Designing a minibinder against a Sorangium lipoprotein

The target is a Type VI lipoprotein IgE-like C-terminal domain-containing protein from Sorangium, or possibly one domain of it.

Target sequence: MKRPALRAVLGVSLGVAVVGCGSAQRQIQLTIRPSTDMNESRSCYVLARAIDDKAFATESYDDVAAKAMAPDESVLSSIAVLPGVEQKVTLPVPEKGRIAVYALYRQPADDSWRLLLLATPPEKMELRLMRARMCWASEDRSRGAAGACGTGGEGRR

The starting binder, a helical protein of 84 residues: NQQQQQQQQDQQLIIEIIIIITAIAILLETGGDEAAIEALFRLLIAKVRKMKDDRRRNRLLQILQPIYLRQFKREYFERHRRRR

Co-folded model of the target and the binder:
Amino acid sequence: MKRPALRAVLGVSLGVAVVGCGSAQRQIQLTIRPSTDMNESRSCYVLARAIDDKAFATESYDDVAAKAMAPDESVLSSIAVLPGVEQKVTLPVPEKGRIAVYALYRQPADDSWRLLLLATPPEKMELRLMRARMCWASEDRSRGAAGACGTGGEGRR
Amino acid sequence: NQQQQQQQQDQQLIIEIIIIITAIAILLETGGDEAAIEALFRLLIAKVRKMKDDRRRNRLLQILQPIYLRQFKREYFERHRRRR
Repeated sequence: MKRPALRAVLGVSLGVAVVGCGSAQRQIQLTIRPSTDMNESRSCYVLARAIDDKAFATESYDDVAAKAMAPDESVLSSIAVLPGVEQKVTLPVPEKGRIAVYALYRQPADDSWRLLLLATPPEKMELRLMRARMCWASEDRSRGAAGACGTGGEGRR
Repeated sequence: NQQQQQQQQDQQLIIEIIIIITAIAILLETGGDEAAIEALFRLLIAKVRKMKDDRRRNRLLQILQPIYLRQFKREYFERHRRRR
């Protein structure tokens, strides 16, 4: 008898793997659009983390820089962003906490180097990295994440 | 034809980028001059902008991530040392 049982076992295993392979974890696509003068025309290190509101509110720039240099489990992605070079990044939406994005500027203009996304963030989101500040621009301006692109971002759309 | 010329142009850019990355890595490892490192990073950025093939560009950006981390560390500690 040919090996029909062996192939049947493999088929069952593949079927189970296909059913389980679809992971329930939600993902977003983040488009990063840096200006040509971003970060004094130098590359900017960008960090995406899964954290809660308390950590976001209390951590300093130096606390975040430490996570960039020695990542822990909160770090979702580490991204080198080059002036004028667009990138697309896929991030998992954490089950607990929220996605925070940090642009580690050489001389951040204010608190706009960091952004805390909504607990239910949009599936696609655009971040603009300007000279010394970061803002978001999305198809839905009603999403109230801190650091929305202010005066100029809405006109491009 | 134009597709073959574009492919050859991107291949030439990749070679140039690898050479630039190697020079940067050597300067970072040996504590090279900051102005020289800055100039090489600017040249690198200019070359990456010329790439038309998104897949190859994204692969190069992944290769660049560790080198940028080294540069970030160097700049971070230099700035904090000068504040003192």

The target's site offers hydrophobic surface around Tyr45, Met69 and Leu104, and around Ala80, Leu82 and Val85. Its charged residues include Arg42, Asp62 and Arg106. The binder faces it with helices 2 and 3.

All structures and binding effects described here are computed, and none is measured. Each mutant is made from, and compared with, the reference: the best design so far, initially the starting binder.

1. The binder with Thr22 to Glu and Tyr68 to Phe is predicted to outbind the reference. Position 22, on helix 1, has no lasting target contact in either form. On helix 3, Phe68 rests against target Ser43, Ala80 and Leu82, as the tyrosine does. Shedding a hydroxyl may suit this largely nonpolar patch, though neither mutation is tested alone. Both are carried forward.

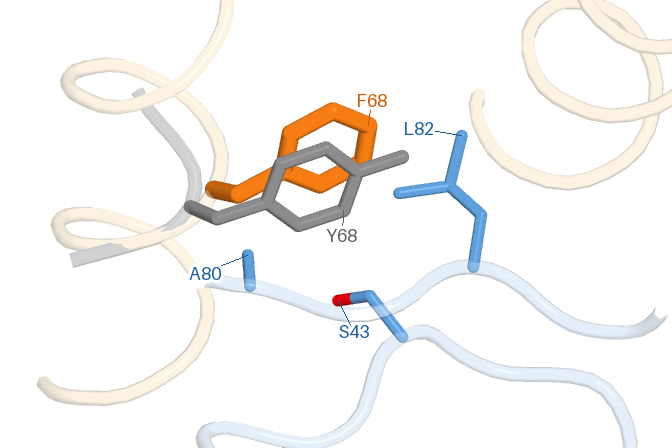
Tyr68 to Phe, with the old side chain gray, the new one orange, and target Ser43, Ala80 and Leu82 blue. Throughout, dashed lines are the polar contacts of just the one model drawn; the discussion ignores those that don't recur across predictions.

2. Versus the reference, the mutant with Leu61 to Asn and Tyr76 to Trp is predicted to bind worse. Leu61 sits against target Leu82 and Gln87, which the polar asparagine only grazes. Trp76 retains target Ala65 and Met69 but loses the tyrosine's contact with target Tyr61 and hydrogen bond to target Asp62. Poorer packing at either position could be responsible, and the reference stands.

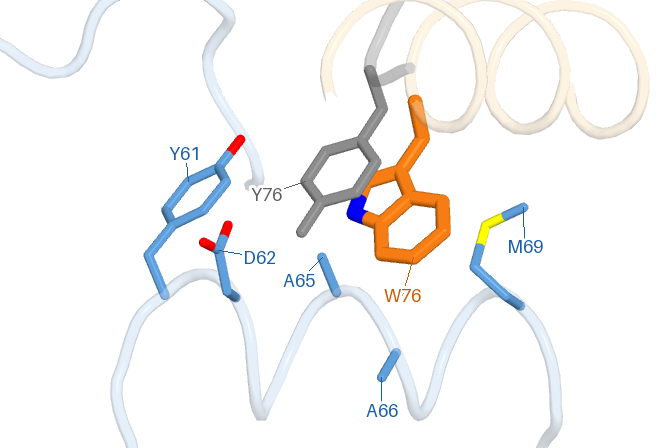
Tyr76 to Trp, beside target Tyr61, Asp62, Ala65 and Met69.

3. Three changes are made: Arg49 to Phe, Glu75 to Gln and Arg79 to Leu. The computed outcome for binding is a steep decline. Phe49 still lies against target Gly84 and Val85, but cannot replace arginine's hydrogen bond to the backbone of target Pro83. Gln75 gives up salt bridges with target Arg42 and Arg106, while Leu79 removes both a like charge near that Arg106 and packing against it. The cost cannot be assigned to one mutation, and none is kept.

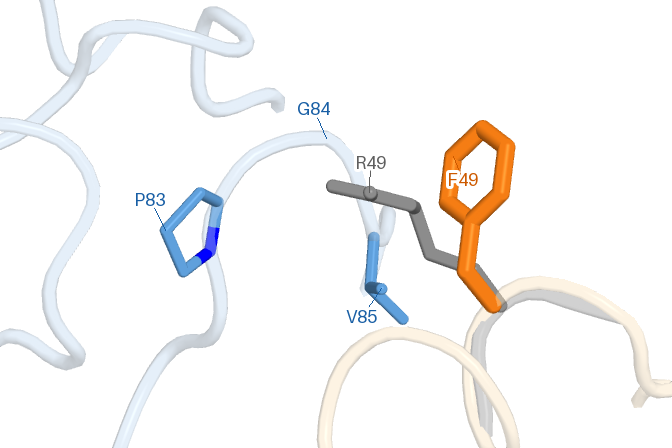
Arg49 to Phe near target Pro83, Gly84 and Val85, with the old binder laid onto the new pose.

4. The binder bearing Leu61 to Glu and Leu69 to Phe is expected to stick far worse than the reference. Glu61 hydrogen-bonds to target Gln87, and Phe69 reaches beyond target Tyr45 to Ala68 and Met69. However, binder Ile45 loses target Leu82, and binder Arg49 loses its backbone hydrogen bond. Those losses, or a charge pressed against the target's hydrophobic Leu82 and Val85, may outweigh the added contacts. Both mutations are dropped.

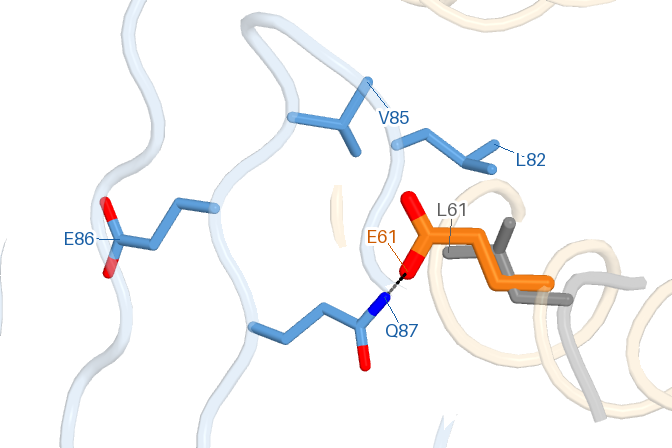
Leu61 to Glu, among target Leu82, Val85, Glu86 and Gln87.

5. The binder with Phe68 to Tyr, Leu69 to Met and Tyr76 to His is predicted to underperform the reference by a wide margin. All three original side chains lie against the target, but the mutant cannot be placed reliably, so there are no new contacts to explain the result. The reference is retained.

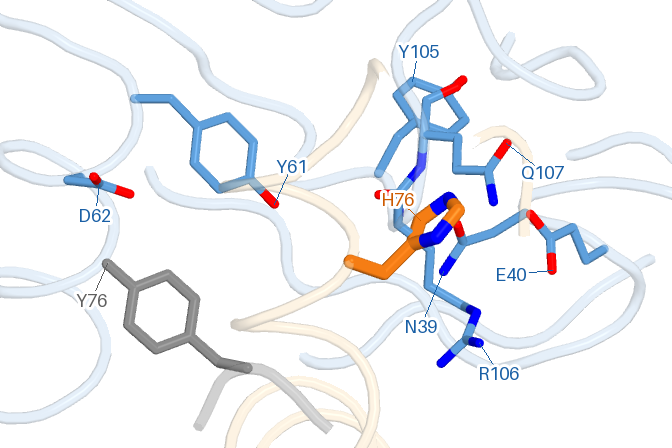
Tyr76 to His, with the mutant laid onto the earlier pose near target Tyr61, Asp62, Tyr105 and Arg106.

6. Versus the reference, the mutant with Arg42 to Ser, Arg49 to Gln and Leu69 to Arg is predicted to bind better. Arg69 preserves packing against target Tyr45 and adds a hydrogen bond to it, as a long aliphatic stem with a polar tip can. Gln49 keeps the bond to the backbone of target Pro83, and binder position 42 surrenders only glancing contacts. Elsewhere, binder Phe72 gains target Ala68, while binder Tyr76 loses its bond to target Asp62. The three mutations share the credit and enter the reference.

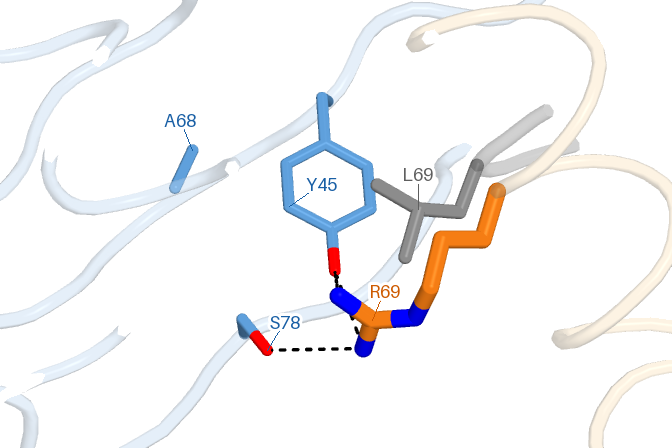
Leu69 to Arg, beside target Tyr45, Ala68 and Ser78.

7. The changes are Gln9 to Ile and Arg79 to Met, and predicted binding is essentially unchanged. Position 9 has no stable target contact, and either residue at 79 merely brushes target Arg106. Binder Tyr76 and His80 gain hydrogen bonds to target Asp62 without evident benefit. Neither mutation is kept.

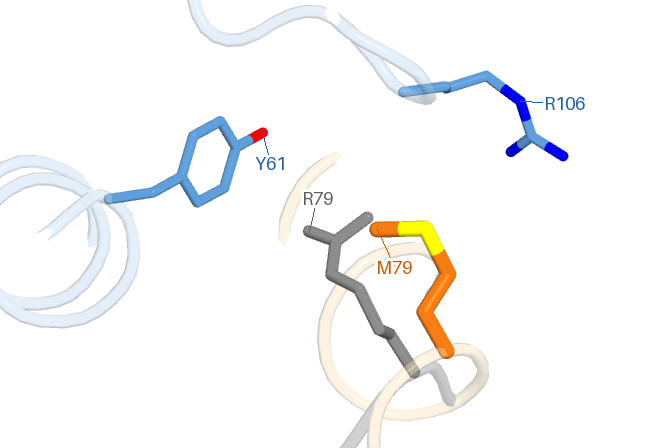
Arg79 to Met, near target Tyr61 and Arg106.

8. The binder bearing Phe72 to Trp and Lys73 to Pro is expected to stick worse than the reference. Trp72 retains target Tyr45, Ala68, Met69 and Leu104 and adds Ala65, whereas Pro73 nearly loses lysine's contact with target Met69. Proline lacks a backbone amide hydrogen and may disturb helix 3, though the bulkier ring could also contribute. The reference stands.

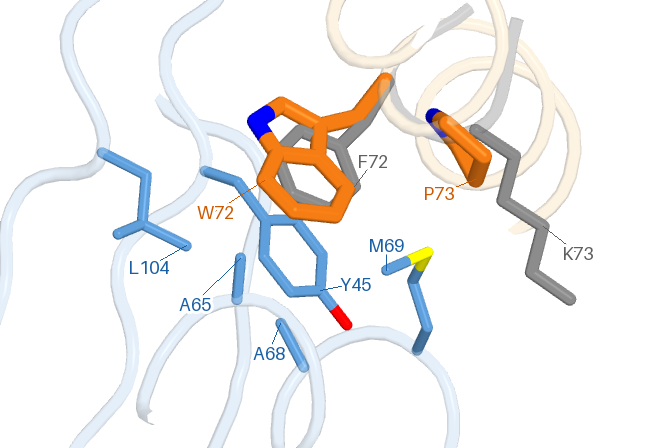
Phe72 to Trp and Lys73 to Pro, with target Tyr45, Ala65, Ala68, Met69 and Leu104.

9. The binder with Glu75 to Gln and His80 to Gln is predicted to outbind the reference. Gln75 trades a salt bridge with target Arg106 for packing against it and a hydrogen bond to the backbone of target Leu104. Binder Glu78 takes up a bridge to that arginine, which may make the trade affordable. Position 80 only skims target Asp62 before and after. Both mutations are adopted. Gln75 also appears in mutant 3, without the backbone bond, so its value may depend on the residues around it.

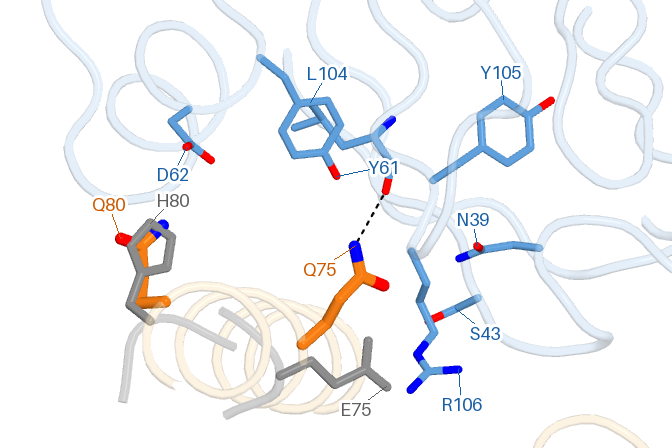
Glu75 to Gln and His80 to Gln, with target residues including Asp62, Leu104 and Arg106.

10. Versus the reference, the mutant with Arg57 to Tyr, Gln75 to Asn and Arg83 to Leu is predicted to bind worse. Tyr57 still meets target Val85. Asn75, shorter by a methylene, loses the bond to target Leu104, and Leu83 forfeits a salt bridge with target Asp62. Binder Leu61 also slips off target Leu82. Any of these losses could matter, and the mutations are discarded.

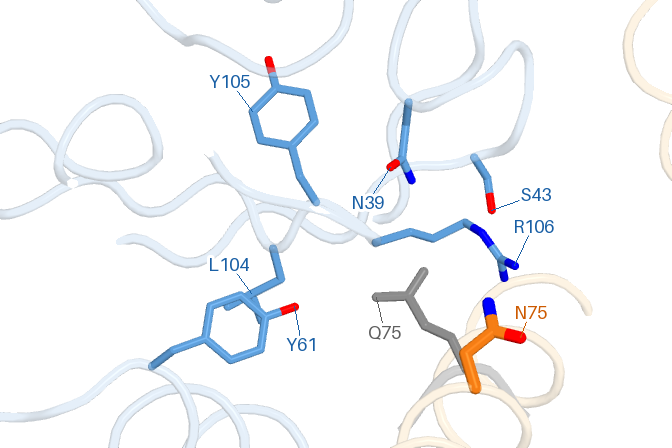
Gln75 to Asn, with target residues including Leu104, Tyr105 and Arg106.

11. The changes are Ile67 to Val and Lys73 to Ile, and computed binding stays about the same. Position 67 has no lasting target contact, and Ile73 lets go of target Met69. Other shifts may offset one another: binder Gln75, for example, hydrogen-bonds to target Asn39 instead of Leu104. The reference is unchanged.

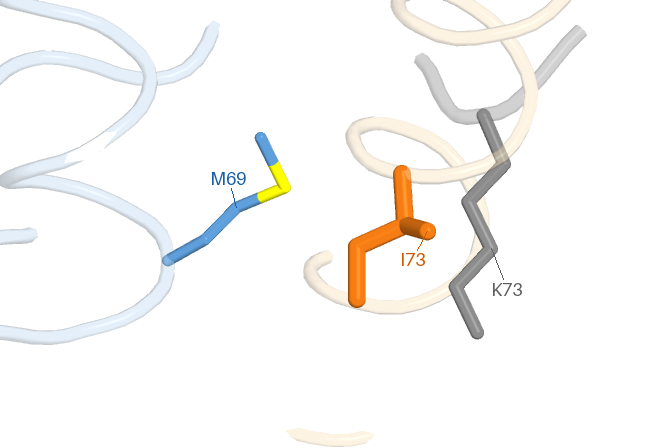
Lys73 to Ile, shown with target Met69.

12. The binder bearing Thr30 to Ile, Ala35 to Asp and Glu38 to Gln is expected to stick about as well as the reference. Positions 30 and 35 never steadily engage the target. Gln38 replaces a salt bridge to target Arg42 with simple packing, suggesting that the bridge is dispensable. Nothing is carried forward.

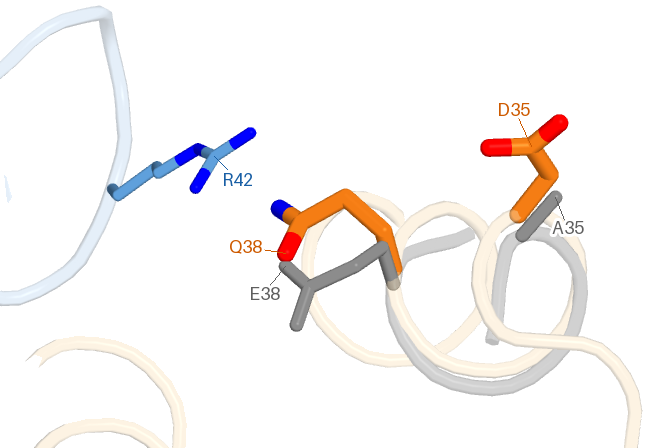
Glu38 to Gln and Ala35 to Asp, shown with target Arg42.

13. The binder with Ile24 to Val and Ile26 to Ala roughly matches the reference in predicted binding. Both mutations shrink helix 1 side chains that make no regular target contact before or after, which fits the outcome. Neither is kept.

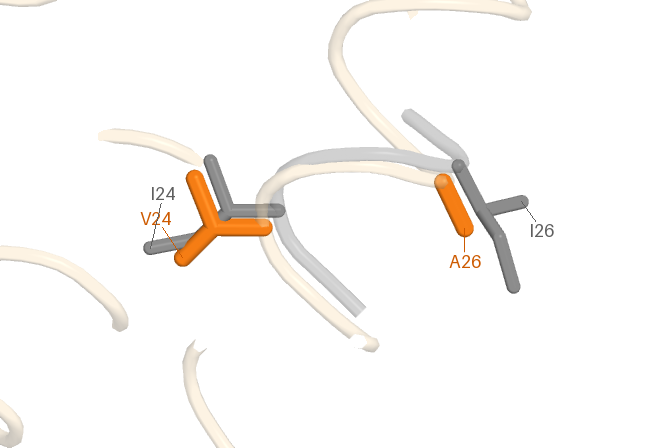
Ile24 to Val and Ile26 to Ala, with no target residue close enough to draw.

14. Versus the reference, the mutant with Glu38 to Gln and Ile63 to Lys is predicted to bind about equally well. Position 63 has no stable target contact in either form. Gln38 again leans on target Arg42 without a salt bridge, further evidence that this charge pair adds little. The reference stays.

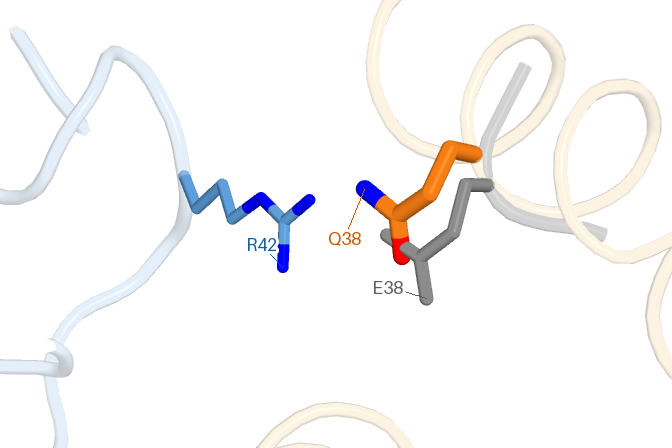
Glu38 to Gln, beside target Arg42.

15. The changes are Glu29 to Asp and Lys73 to Ile, and modelled binding shows no clear change. Position 29 does not steadily touch the target. This time Ile73 keeps contact with target Met69, yet the outcome resembles that of mutant 11, so the contact appears minor. Neither mutation is adopted.

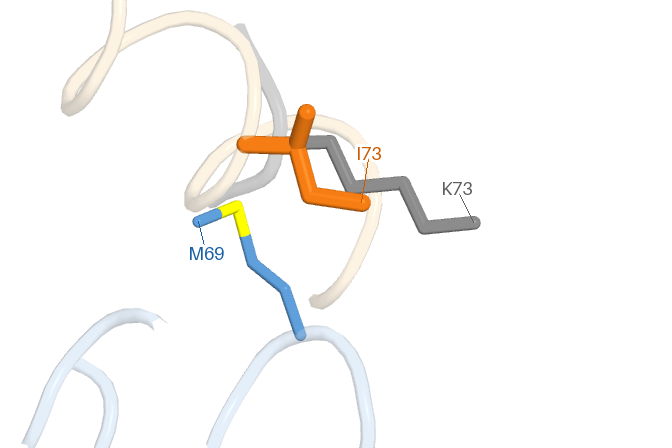
Lys73 to Ile, beside target Met69.

The best design overall is mutant 9, predicted to bind far better than the start, with a confidently modelled interface. It carries Thr22 to Glu, Arg42 to Ser, Arg49 to Gln, Tyr68 to Phe, Leu69 to Arg, Glu75 to Gln and His80 to Gln.

Final sequence: NQQQQQQQQDQQLIIEIIIIIEAIAILLETGGDEAAIEALFSLLIAKVQKMKDDRRRNRLLQILQPIFRRQFKRQYFERQRRRR

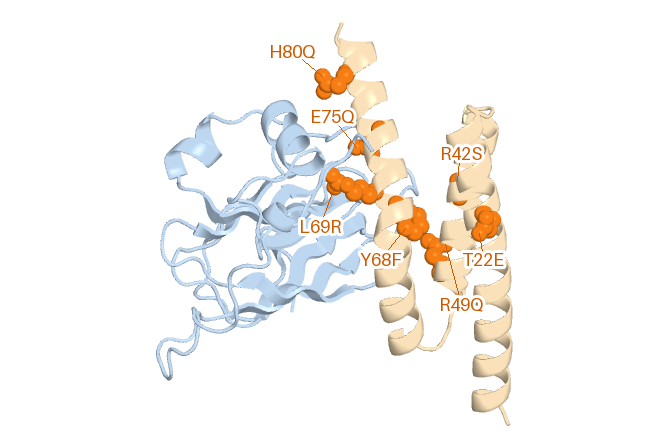
The final complex, with the target pale blue, the binder pale orange, and side chains that differ from the start as orange spheres.

The predictions favor an interface carried mainly by helix 3, although grouped mutations leave each position's preference an inference. Its hydrophobic contacts are binder Leu61 and Phe68 on target Leu82, binder Phe72 among target Tyr45, Met69 and Leu104, and binder Tyr76 on target Ala65 and Met69. Around them, the favored side chains are long and polar: binder Gln49 and Gln75 reach the target backbone at Pro83 and Leu104, and binder Arg69 bonds to target Tyr45. Binder Glu78 complements target Arg106, while binder Arg79 and Arg83 pair with target Asp62.

Binder positions 38 and 73 and the tested helix 1 sites appear tolerant of most changes tried. The predictions argue against a polar or charged residue at 61, proline at 73, and side chains that abandon the polar contacts at 49, 75 or 83. Larger rings at 72 and 76 also occur only in mutants predicted to bind worse.